# Nanobody designs against a Mycobacteriales thioesterase

Target thioesterase, possibly a single domain of the protein: MPFYLAMEYSAAAWRSLLVDVCGDLLPASELGVVDVSATFTREMFVGDVRADVELNRLGTSSLGFRVVIYQDDVACADITNVLVRLAPDRTRSLPLSAAQRAALASVLTV

Starting nanobody, numbered sequentially rather than by an antibody scheme: DVQLVESGGGLVQPGGSLRLSCAASESLSSIHVMAWYRQGPGEQRELVAVIILRGDAEYADSVKGRFTISRDNAKNMVYLLMSNLRPEDTAVYYCNRNRSGPWGQGTQVTVSS

All structures and binding outcomes here are computed, and none has been measured.

## Design 1: D56→W

Under D56→W, predicted affinity falls far below that of the starting binder, which serves as the reference. In the reference, D56 of CDR2 rests against A99 in a target helix. With tryptophan, the model cannot place the binder reliably. The bulky ring may be hard to accommodate, but there are no trustworthy contacts to confirm this.

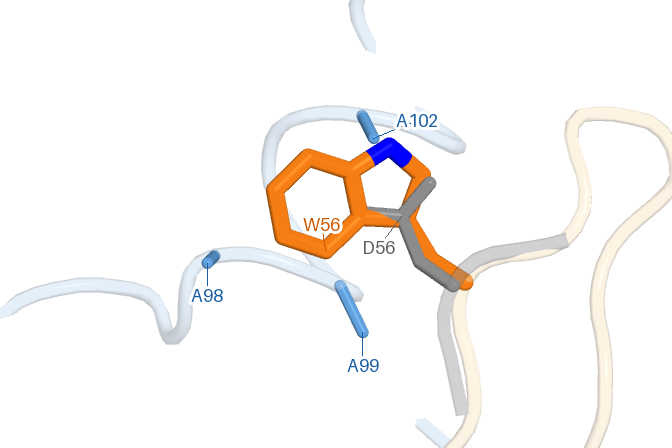
D56→W near target A98, A99 and A102, with the old side chain gray, the new one orange and target residues blue. Throughout, dashed lines are the polar contacts of just the one model drawn; the description keeps to bonds found in a majority of the models.

## Design 2: V33→F

The CDR1 replacement V33→F greatly weakens predicted binding. The binder's V33 sits against target C22, a nonpolar contact well suited to a compact side chain. Phenylalanine leaves no dependable model of the complex, which suggests that this spot lacks room for an aromatic ring. Valine stays.

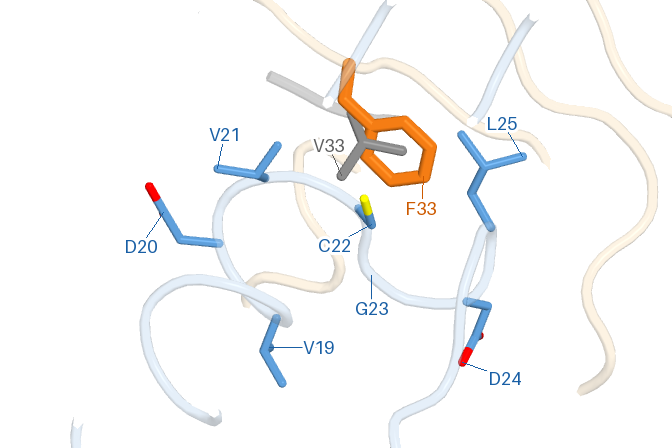
V33→F beside the target stretch from V19 to L25, including C22.

## Design 3: R54→S/D56→Y

Taken together, R54→S/D56→Y appears to favor binding in the prediction. In CDR2, position 54 only grazes target A102, whether it holds arginine or serine. At 56, aspartate meets just target A99, while tyrosine spreads over A98, A99 and A102.

Alanines offer methyl groups and no charged partner, so a ring plausibly suits them better than a carboxylate does. The replacements arrive together, however, and this comparison cannot divide the credit. Both carry forward into the new reference.

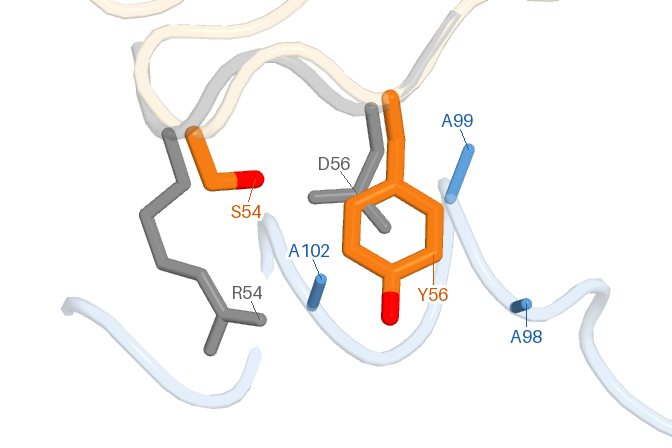
R54→S/D56→Y alongside target A98, A99 and A102.

## Design 4: Y56→W

Y56→W in the binder is expected to lower affinity for the target. Tryptophan covers target A98, A99 and A102 just as tyrosine does, so the contacts do not explain the loss. The larger ring may simply fit the helix surface less comfortably. The reference keeps Y56.

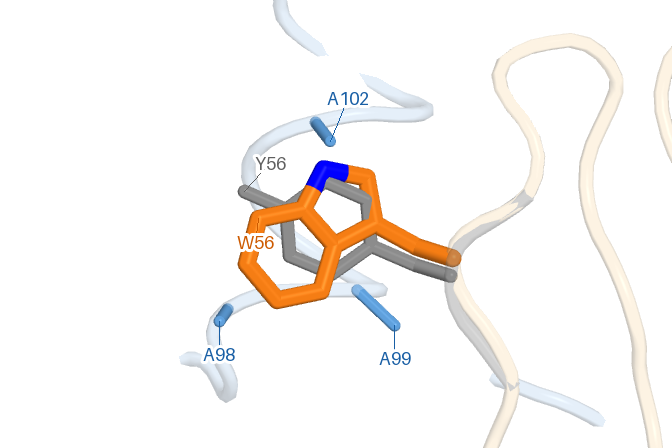
Y56→W next to target A98, A99 and A102.

## Design 5: Y56→M

The modeled complex suggests that Y56→M tightens binding relative to the reference. Methionine lies against target A98 and A99 and gives up tyrosine's contact with A102. Touching more of the target is therefore not always an advantage: a flexible, nonpolar chain may settle against small methyl groups better than a rigid ring can. The binder with S54 and M56 becomes the reference.

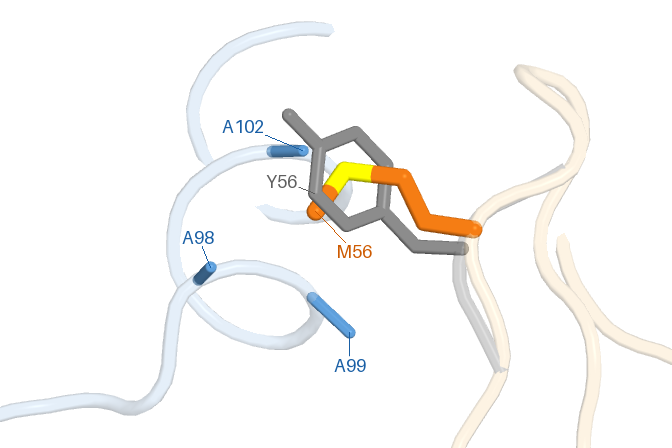
Y56→M with target A98, A99 and A102.

## Design 6: M56→D

Under M56→D, predicted affinity drops sharply. Restoring the original aspartate keeps the contact with target A99 but loses A98, and it sets a charge against a nonpolar surface, probably at a cost in lost hydration. Since the binder's S54 is still present, that serine cannot by itself account for the reference's advantage. M56 is retained.

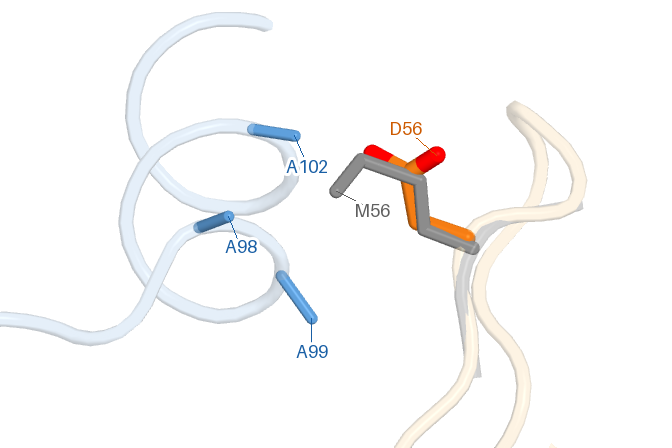
M56→D near target A98, A99 and A102.

## Design 7: R99→L

The CDR3 replacement R99→L severely weakens modeled binding. In the reference, the binder's R99 lies against D24 in a target loop, forming both a salt bridge and a backbone hydrogen bond with it. Leucine has no positive charge to offer, and the variant finds no reliable binding position. Loss of the charge pair is the likely cause, and arginine remains.

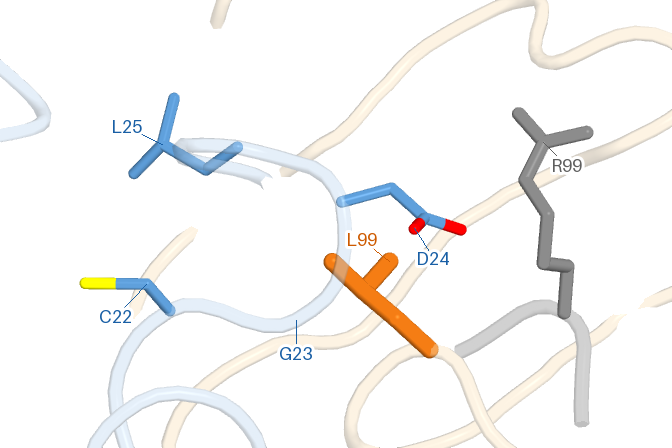
R99→L overlaid on the reference pose, with target C22, G23, D24 and L25.

## Design 8: N98→P

Taken on its own, N98→P appears to disfavor binding strongly in the prediction. The binder's N98, in CDR3, touches target V19, whereas the proline variant's placement is too uncertain to interpret. Proline restricts the backbone and lacks an amide hydrogen, so it may distort the loop that presents the neighboring R99. The reference is unchanged.

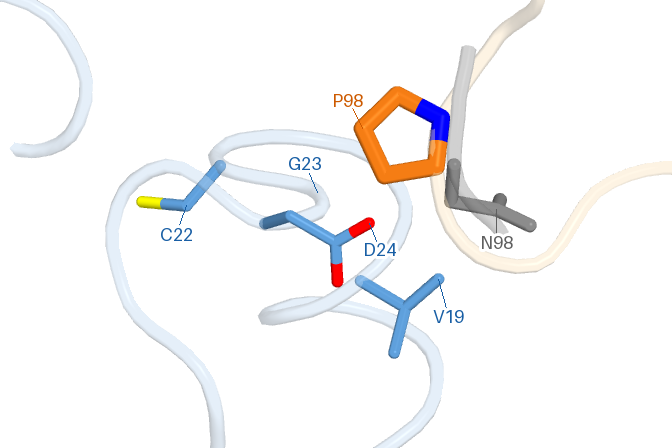
N98→P superimposed on the reference pose, near target V19, C22, G23 and D24.

## Design 9: E58→R/R99→T

E58→R/R99→T in the binder is expected to lower affinity substantially. In the reference, E58 of CDR2 rests on target L25 and A99 and hydrogen-bonds to target S97, while R99 pairs with target D24. The replacements reverse the first charge and remove the second, and no credible complex emerges. Either could be responsible, and neither is kept.

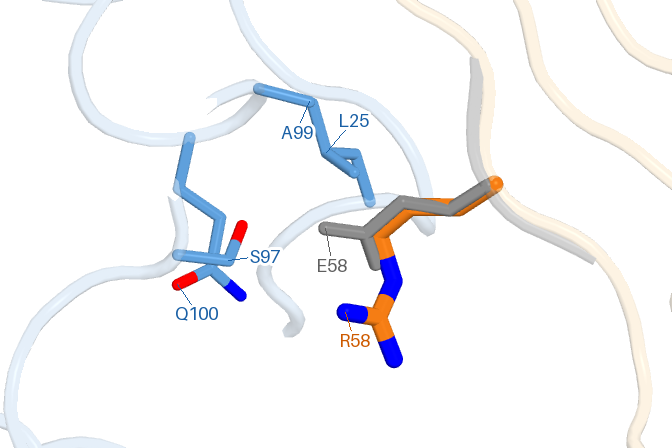
E58→R laid onto the reference pose, with target L25, S97, A99 and Q100.

## Design 10: E58→S

The modeled complex suggests that E58→S loosens binding relative to the reference. Serine loses the hydrogen bond to target S97 and the contact with target A99, and only brushes target L25. The binder's V50 also loses its packing against L25.

Glutamate thus seems useful along its whole length, with its carbon chain providing packing and its carboxylate accepting the hydrogen bond. Serine is polar but apparently too short for either job, so E58 stays.

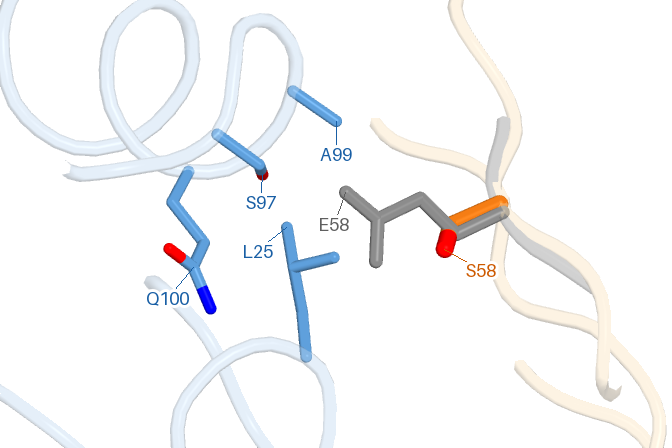
E58→S among target L25, S97, A99 and Q100.

## Design 11: I52→L/E58→L

Under I52→L/E58→L, computed affinity moves far downward. The reference's I52, in CDR2, nestles against target A99, A102 and A103. Leucine is just as large but branches differently, and at 58 it cannot reproduce glutamate's hydrogen bond to target S97. The model yields no dependable arrangement, so the two effects cannot be separated. Both replacements are dropped.

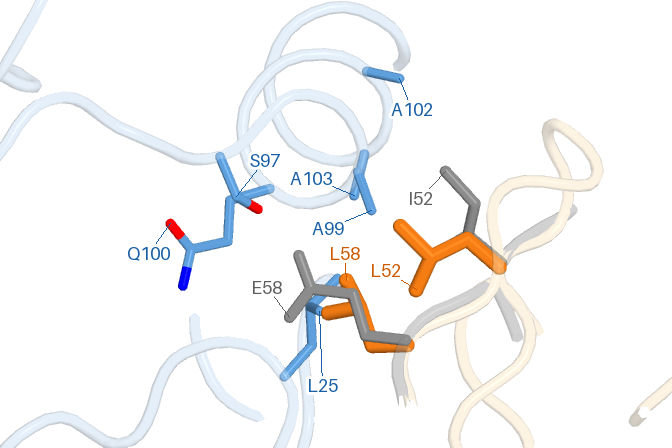
I52→L/E58→L overlaid on the reference pose, with target L25, S97, A99, A102 and A103.

## Design 12: M56→N

The CDR2 replacement M56→N greatly weakens predicted binding. Like aspartate, asparagine reaches target A99 but loses methionine's contact with A98. Because asparagine is neutral, negative charge cannot be the whole problem at this position. Short, polar side chains seem poorly matched to these alanines, and the reference keeps methionine.

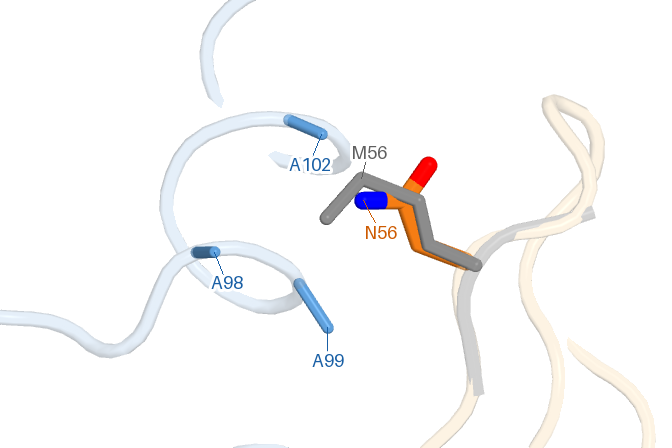
M56→N beside target A98, A99 and A102.

## Design 13: I52→T

Taken on its own, I52→T appears to disfavor binding in the model. Isoleucine packs against target A99, A102 and A103, while threonine makes only glancing contact with target L25, A99 and A103. Both side chains branch close to the backbone, but threonine is smaller and carries a hydroxyl. Nonpolar bulk probably matters here, and I52 remains.

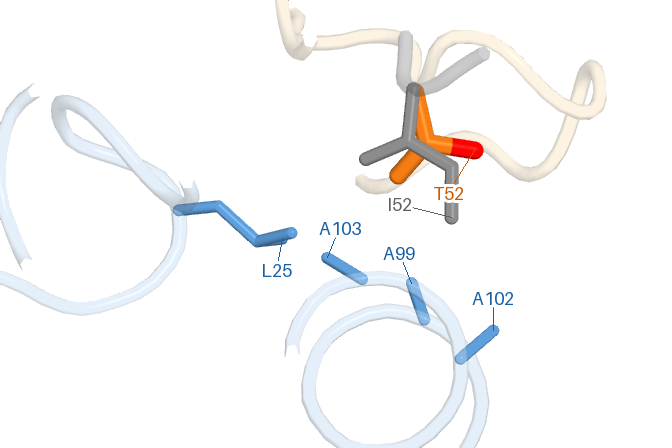
I52→T with target L25, A99, A102 and A103.

## Design 14: V50→F/E58→D

V50→F/E58→D in the binder is expected to reduce affinity sharply. In the reference, CDR2 residues V50 and E58 both lean on target L25. Phenylalanine could crowd that leucine, and aspartate, though still acidic, may fall short of target S97. With no reliable complex and two simultaneous replacements, both explanations are conjecture. The reference stands.

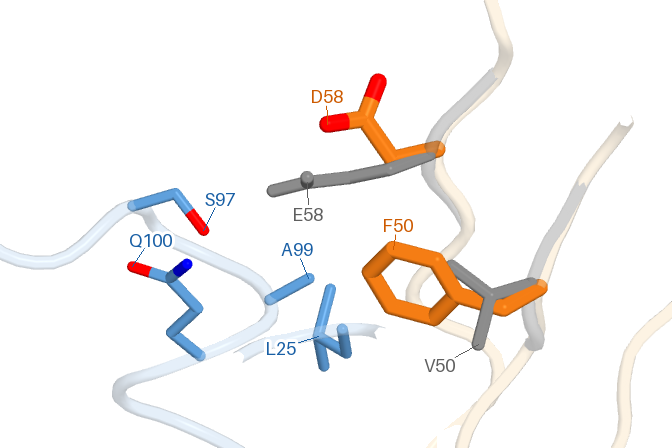
V50→F/E58→D superimposed on the reference pose, near target L25, S97, A99 and Q100.

## Design 15: E58→L/N98→Y

The modeled complex suggests that E58→L/N98→Y loosens binding greatly relative to the reference. Leucine removes the group that hydrogen-bonds to target S97, and tyrosine puts a large ring where the binder's N98 meets target V19. The variant cannot be positioned with confidence. Design 11 also contains E58→L and fares similarly, which casts suspicion on it without isolating it. Neither replacement carries forward.

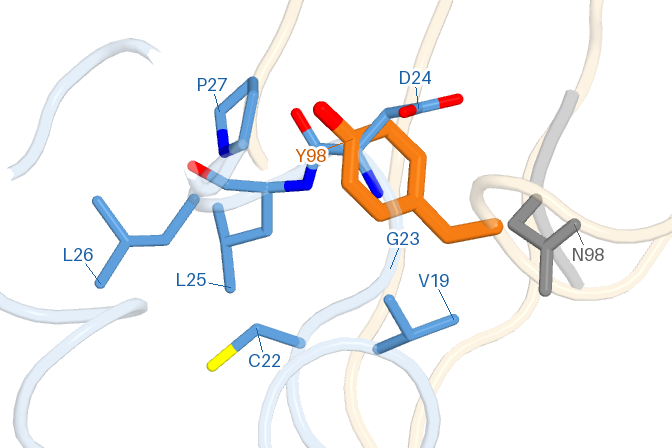
N98→Y laid onto the reference pose, with target V19 and the stretch from C22 to P27.

## Design 16: M56→W/R99→N

Under M56→W/R99→N, predicted affinity declines steeply. Tryptophan adds target A102 to the A98 and A99 contacts that methionine makes. Asparagine preserves the backbone hydrogen bond to target D24 but loses arginine's salt bridge and packing.

Designs 4 and 5 already place tryptophan below methionine, so the loss cannot be assigned to R99→N alone. Still, the wider coverage and the surviving hydrogen bond do not make up for it, and the reference is retained.

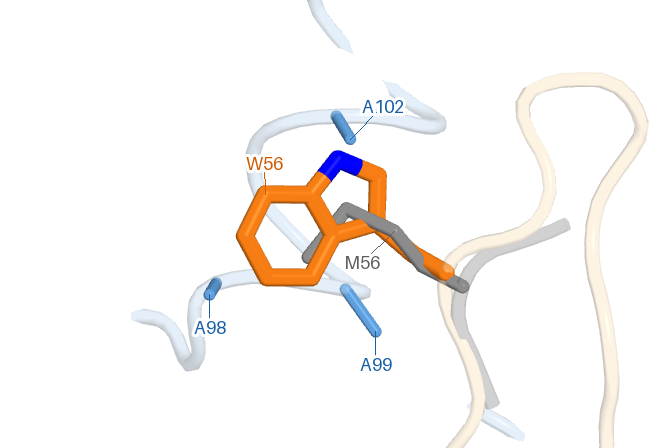
M56→W against target A98, A99 and A102.

## Design 17: M56→L

The CDR2 replacement M56→L leaves predicted binding about as it is. Leucine touches target A99 and gives up A98, as aspartate and asparagine do, yet it avoids their large penalty. This suggests that nonpolar character matters more here than reaching A98. With no clear gain, M56 stays in the reference.

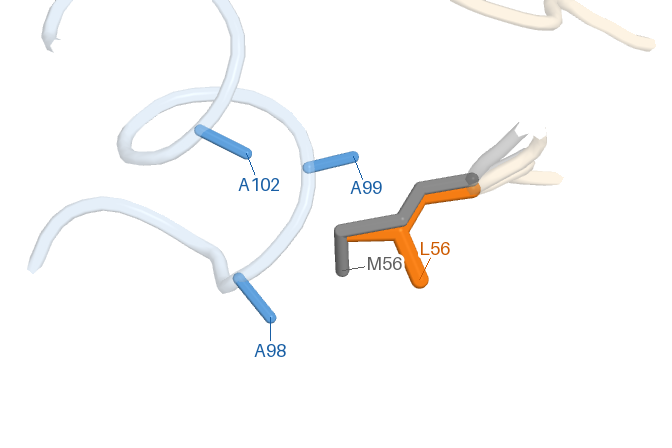
M56→L near target A98, A99 and A102.

## The resulting binder

The best binder overall is design 5, which differs from the start by R54→S/D56→M. It is predicted to bind far better than the starting nanobody, and its interface is modeled with confidence.

Final sequence: DVQLVESGGGLVQPGGSLRLSCAASESLSSIHVMAWYRQGPGEQRELVAVIILSGMAEYADSVKGRFTISRDNAKNMVYLLMSNLRPEDTAVYYCNRNRSGPWGQGTQVTVSS

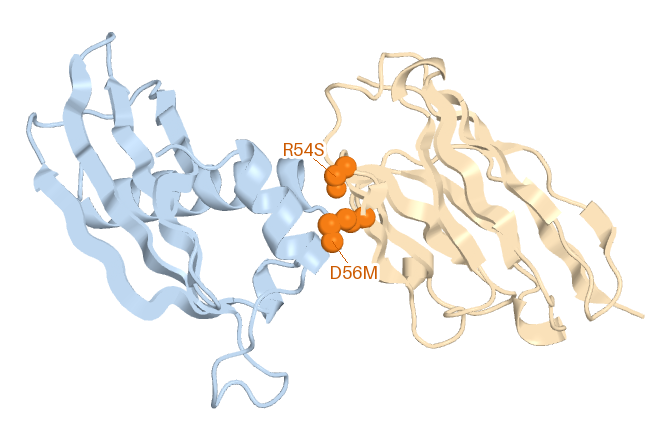
The whole final complex, with the target pale blue, the binder pale orange and side chains that differ from the start as orange spheres.

## What the predictions favor

Against the target helix bearing A98, A99, A102 and A103, the predictions favor medium-sized, nonpolar side chains. Binder position 56 does best with methionine or leucine, less well with aromatic rings, and poorly with aspartate or asparagine. Position 52 prefers isoleucine to threonine. Serine at 54 accompanies the gain, but its own contribution is unresolved.

At the target's loops, the predictions favor keeping the long, charged side chains. Binder R99 supplies the salt bridge to target D24, and binder E58 hydrogen-bonds to target S97 while packing against L25 and A99. Every design that replaces either one is predicted to bind worse, although several carry a second replacement.

Around target V19, C22 and L25, the models support retaining the binder's compact N98, V33 and V50. Phenylalanine at 33 and proline at 98 are best avoided, while aromatic rings at 50 and 98 are disfavored only in combination with other changes. Binder H32, against target D20 and V21, and framework residues Y37 and L47, against target D24, complete the interface, but their preferences remain untested.